# Mutating a nanobody against a STAS-like domain

Our target was a STAS-like domain-containing protein from Succinivibrio sp. The site was a largely helical surface with an exposed strand, where hydrophobic side chains lay among charged ones. Every structure and binding outcome here was computed, not measured.

The target: MAHVIKTVVLPDGALASRKNAIPYRQEILQILSENSDGLVNIDLKGVKTISGSFADECIGVLVMQIGFENLIKRIKLINGSQNVVRSIADAINIRKLEMSSQI

The starting nanobody: QVQLVESGGGSVQAGGSLRLSCAASGYNISLYIMAWFRQAPGKGDERVAVINGYDGSTNYADSVKGRFTISQDNAKNTVYLQMNSLKPEDTALYYCASKFLLLPDGEYNNWGQGTQVTVSS

Numbering ran sequentially along each chain, not by an antibody scheme. At the outset, the binder's CDR3 laid F100 against target L77, V85, A89 and I92, with L101, L102 and L103 making neighbouring contacts. Binder L31 in CDR1 and Y54 in CDR2 both met target F68. Every mutation was made on the binder, starting from the best design so far, the incumbent.

## 1. L101E

Given L101E, the mutant was expected to fall short of the incumbent in binding. The leucine had rested against target F68 and I72, its backbone hydrogen-bonded to K76. The glutamate mutant could not be placed reliably, perhaps because a charge suited that greasy patch poorly.

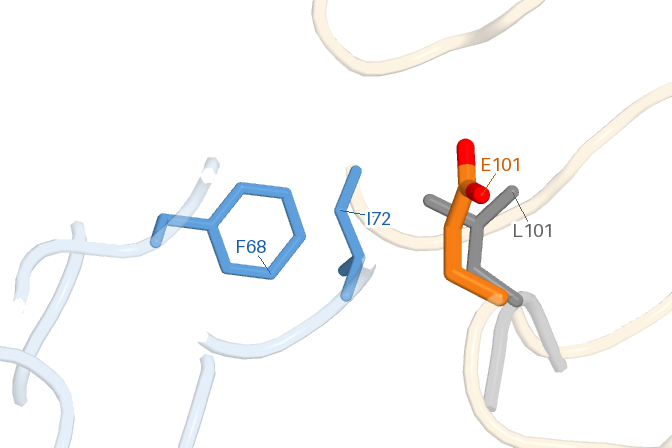
L101E beside target F68 and I72, with the old side chain gray, the new one orange and target residues blue. Each close-up shows one of several predicted models, with close polar atoms joined by dashes; only those that persist from model to model count as bonds in the text.

## 2. Y54L+L101Y

Let's talk about Y54L+L101Y, which was predicted to hurt binding. No dependable binding geometry emerged. Leucine could not supply the hydrogen bond Y54 had made to target E69, and tyrosine added bulk at 101. Either could have been responsible.

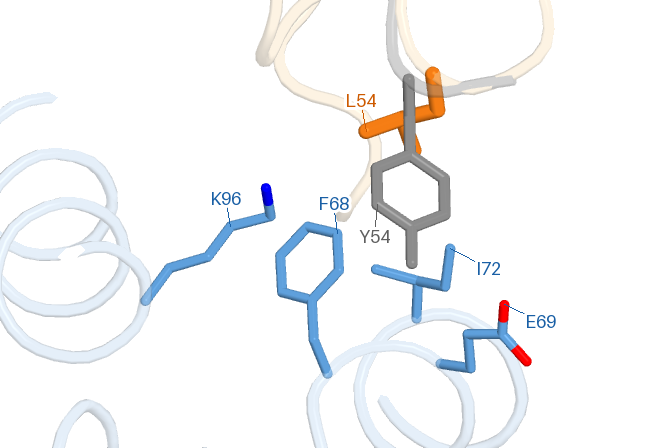
Y54L with target F68, E69, I72 and K96.

## 3. Y54H

The Y54H mutant was predicted to bind more tightly, and became the incumbent. Histidine kept the packing on target F68, E69 and I72 and the hydrogen bond to E69, while giving up K96. A smaller polar ring may have fitted better beside the glutamate.

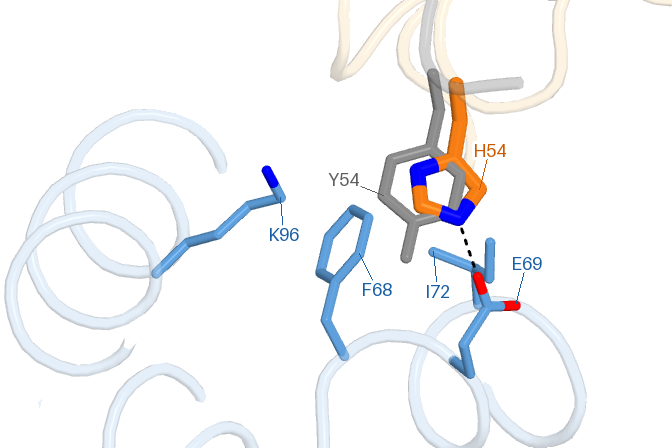
Y54H with target F68, E69, I72 and K96.

## 4. L31N+Y32K+L103H

Next came L31N+Y32K+L103H, probably far looser than the incumbent. Its position on the target was uncertain. L31 had lain against target F68, N93 and K96, Y32 had grazed A89, and L103 had covered V85. Making them all more polar plausibly cost hydrophobic contact, though no single mutation could be blamed.

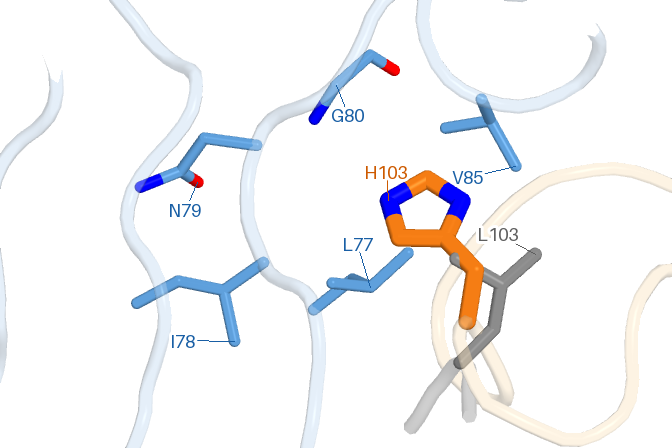
L103H with target L77, I78, N79, G80 and V85.

## 5. N28D+S30D+L103F

With N28D+S30D+L103F, the mutant was expected to roughly equal the incumbent, which stayed. Both CDR1 aspartates formed salt bridges with target K96, while N28's hydrogen bond to N93 disappeared. F103 reached beyond V85 to target L77, I78 and G80, but binder L101 and L102 lost contacts. Gains and losses may have cancelled.

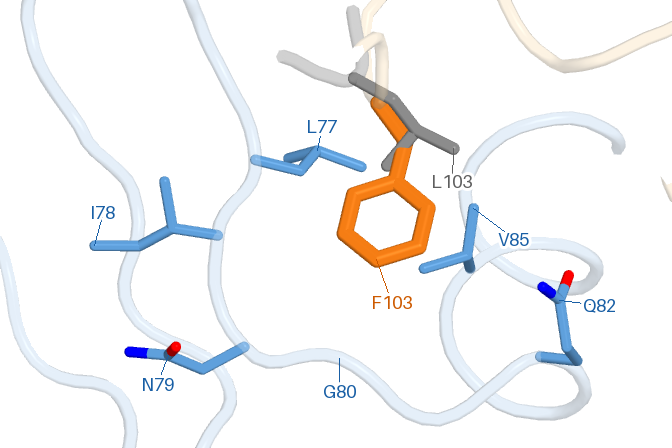
L103F with target L77, I78, N79, G80, Q82 and V85.

## 6. N109Q

Now consider N109Q, which was predicted to help binding and was carried forward. The asparagine's backbone had hydrogen-bonded to target Q82, whereas the longer glutamine only brushed G80, S81, Q82 and V85. Binder L103 gained packing on target L77, so the benefit may have been indirect.

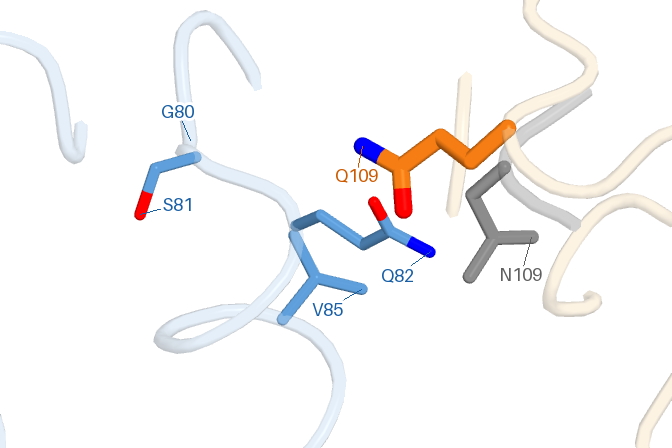
N109Q with target G80, S81, Q82 and V85.

## 7. P104D+N110G

The P104D+N110G mutant was expected to bind more tightly, and took over as incumbent. Position 104 still only skimmed the target's strand. Position 110 lost its hydrogen bond to target Q82, while Q109's backbone gained one, and L101 slipped from target I72 and K76. These contacts did not explain the improvement, though both mutations could have freed CDR3 to resettle.

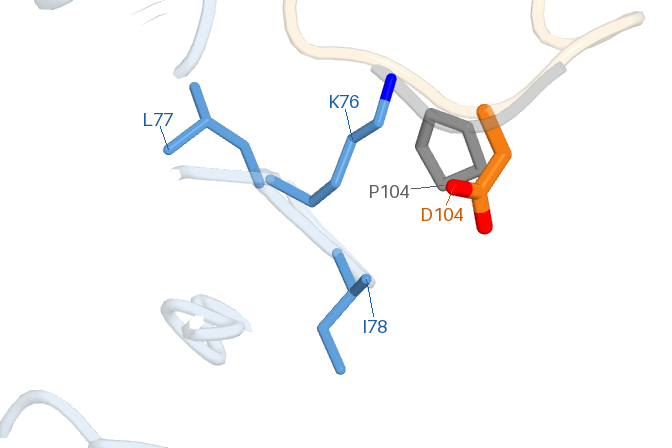
P104D with target K76, L77 and I78.

## 8. Y27R+L101K

Then came Y27R+L101K, probably much looser than the incumbent. No trustworthy complex was obtained, although Y27 had made no lasting contact and L101 by then only grazed target F68 and K76. As with L101E, a charge at 101 may have been unwelcome, but the arginine could also have contributed.

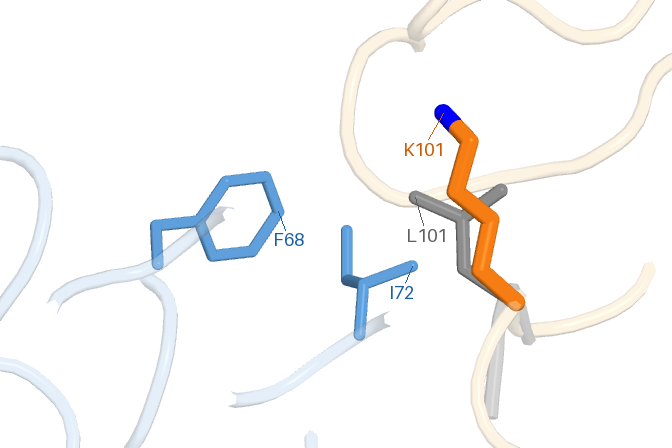
L101K with target F68 and I72.

## 9. L103R

Given L103R, the mutant was expected to fall far short of the incumbent. Arginine kept the packing on target L77 and V85 and even hydrogen-bonded to the backbone of N79 and G80, while binder Q109 lost V85. The new bonds perhaps failed to repay the cost of bringing a charge against hydrophobic side chains.

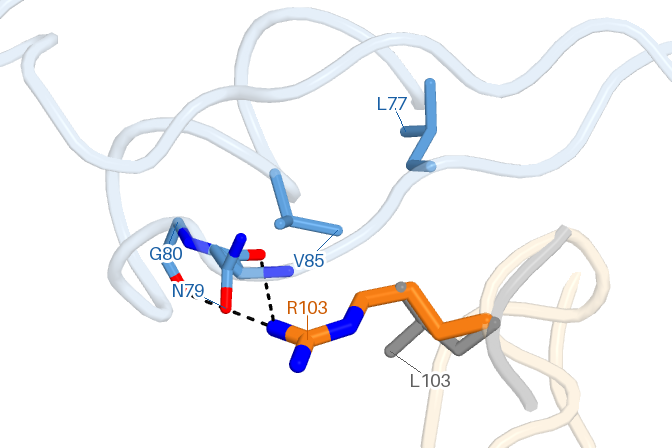
L103R with target L77, N79, G80 and V85.

## 10. L31P+L103F

Let's turn to L31P+L103F, which was predicted to hurt binding badly. Proline kept target N93 but lost F68 and K96, while F103 met L77 and V85 as leucine had. Other CDR1 residues gained contacts, but L102 and Q109 shed some. The shorter, rigid proline was a plausible culprit, though it was never tested alone.

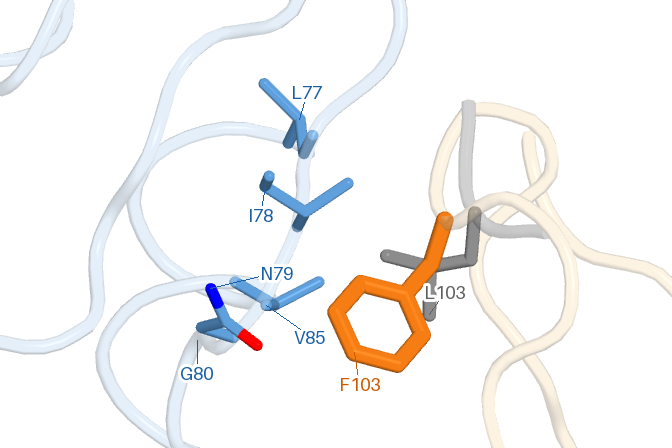
L103F with target L77, I78, N79, G80 and V85.

## 11. Y32V

The Y32V mutant was predicted to bind far less tightly than the incumbent. Tyrosine had only lightly touched target R86 and A89, and valine made no lasting contact. Yet distant Q109 lost its hold on target G80, Q82 and V85, suggesting that the ring had helped support the binding loops.

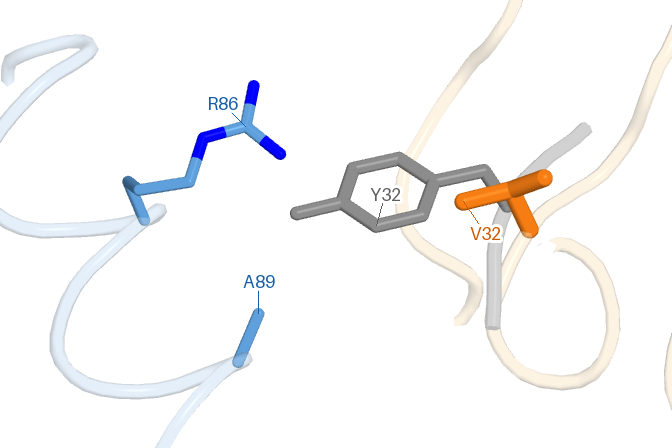
Y32V with target R86 and A89.

## 12. L102S

Next was L102S, probably far looser than the incumbent. Leucine had nestled against target I72, I75 and L77, pairing backbone to backbone with L77. With serine, no convincing pose remained. Serine could offer the same backbone bond, so the missing hydrophobic bulk likely mattered.

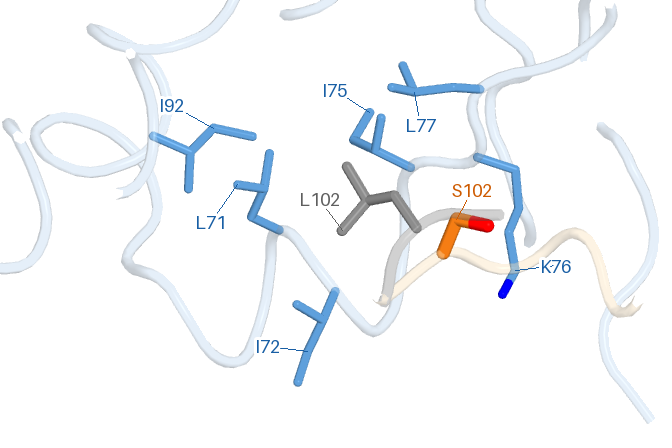
L102S, laid onto the earlier design's pose, with target L71, I72, I75, K76, L77 and I92.

## 13. Y27L+L103F

With Y27L+L103F, the mutant was expected to trail the incumbent. Neither residue at 27 engaged the target steadily. F103 added target G80 to L77 and V85, while Q109 lost its hydrogen bond to G80. The ring may have crowded that loop, although an effect of Y27L could not be excluded.

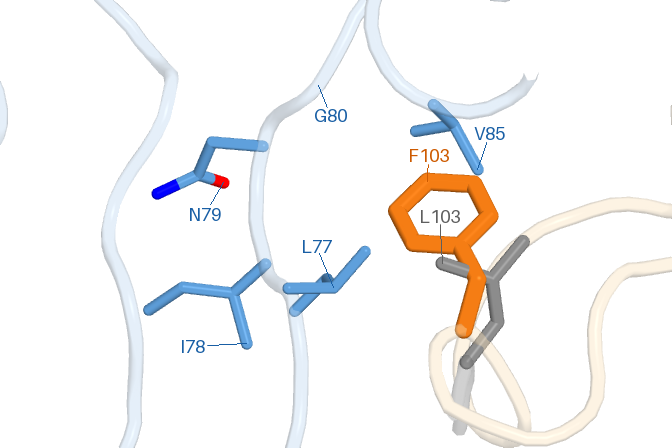
L103F with target L77, I78, N79, G80 and V85.

## 14. N28T+H54F+G110N

Consider N28T+H54F+G110N, predicted to hurt binding severely. Threonine preserved the hydrogen bond to target N93, and N110 merely brushed Q82. Phenylalanine packed more widely than histidine but could not hydrogen-bond to target E69, and binder L103 and Q109 also lost contacts. The missing E69 bond was a reasonable suspect, but not an isolated one.

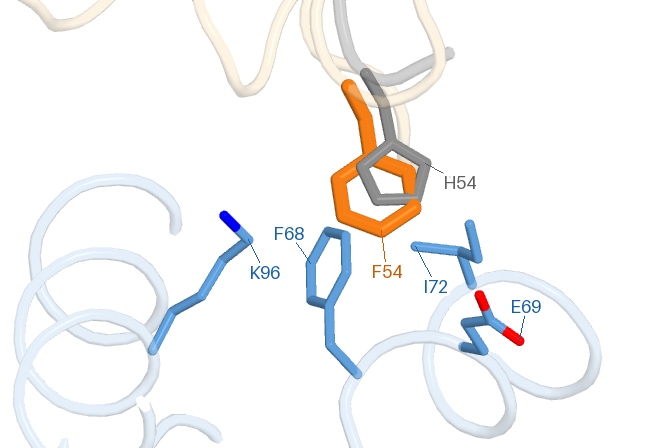
H54F with target F68, E69, I72 and K96.

## 15. G26E+L31I+D104Y

The G26E+L31I+D104Y mutant was predicted to bind more tightly, and became the incumbent. Where glycine had scarcely met target R86, E26 made a salt bridge and a backbone hydrogen bond. I31 added target A89 to leucine's contacts. Y104 lay against target L39 and K76 and hydrogen-bonded to I72's backbone, while binder D105 paired with K76. Any of these could have contributed.

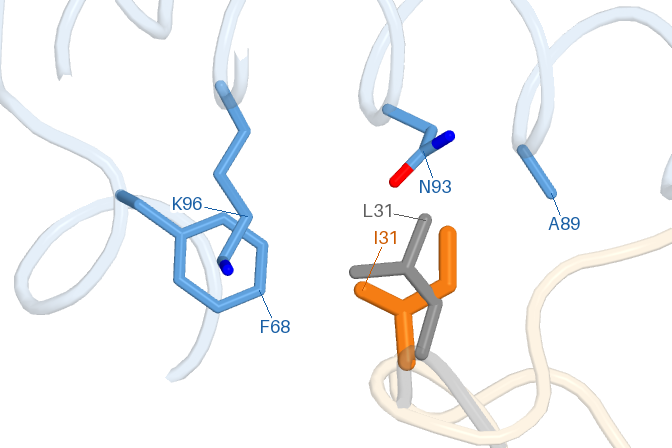
L31I with target F68, A89, N93 and K96.

## 16. Y104H

Then came Y104H, probably indistinguishable from the incumbent, which was kept. Histidine gave up target L39 but packed on I72 and K76 and hydrogen-bonded to the backbone of I72 and I75. Binder E26 and Q109 lost backbone hydrogen bonds. Either polar ring seemed to serve here.

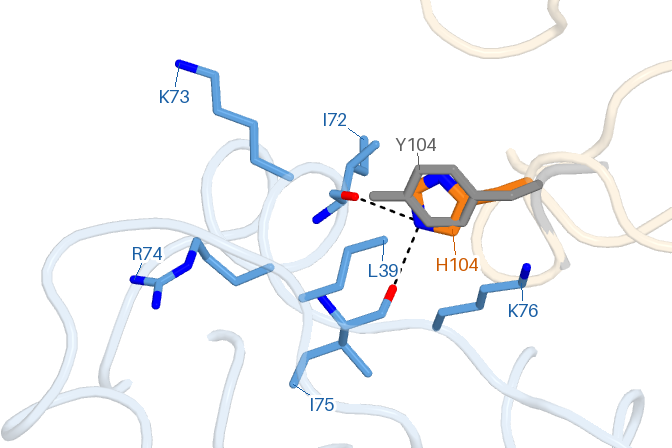
Y104H with target L39, I72, K73, R74, I75 and K76.

## What the predictions favored

The best design was mutant 15, carrying G26E+L31I+Y54H+P104Y+N109Q+N110G relative to the start. Its interface was modelled with confidence, and it was predicted to bind far better than the starting nanobody.

Its sequence: QVQLVESGGGSVQAGGSLRLSCAASEYNISIYIMAWFRQAPGKGDERVAVINGHDGSTNYADSVKGRFTISQDNAKNTVYLQMNSLKPEDTALYYCASKFLLLYDGEYQGWGQGTQVTVSS

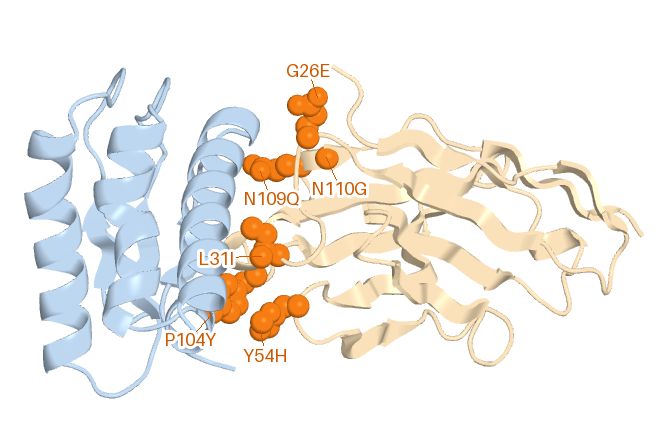
The final complex, with the target pale blue, the binder pale orange and side chains differing from the start as orange spheres.

The predictions favored a hydrophobic centre. Binder F100, never varied, joined L102 and L103 over the target surface around I72, L77 and V85, with L102 also pairing with the strand's backbone. Leucine or isoleucine at binder 31 covered target F68.

Around that centre, they favored matched polar partners: H54 for target E69, Q109 for G80 and Q82, and tyrosine or histidine at 104 beside K76. The best design also set E26 against target R86, N28 against N93 and D105 against K76, and kept G110, though their separate contributions were untested.

They argued against charge at binder 101 or 103, a small polar residue at 102, and trading Y32 for valine. More tentatively, they disfavored proline at 31 and a side chain at 54 unable to hydrogen-bond. Extra contacts alone did not ensure better predicted binding, and residues that hardly touched this target could still matter.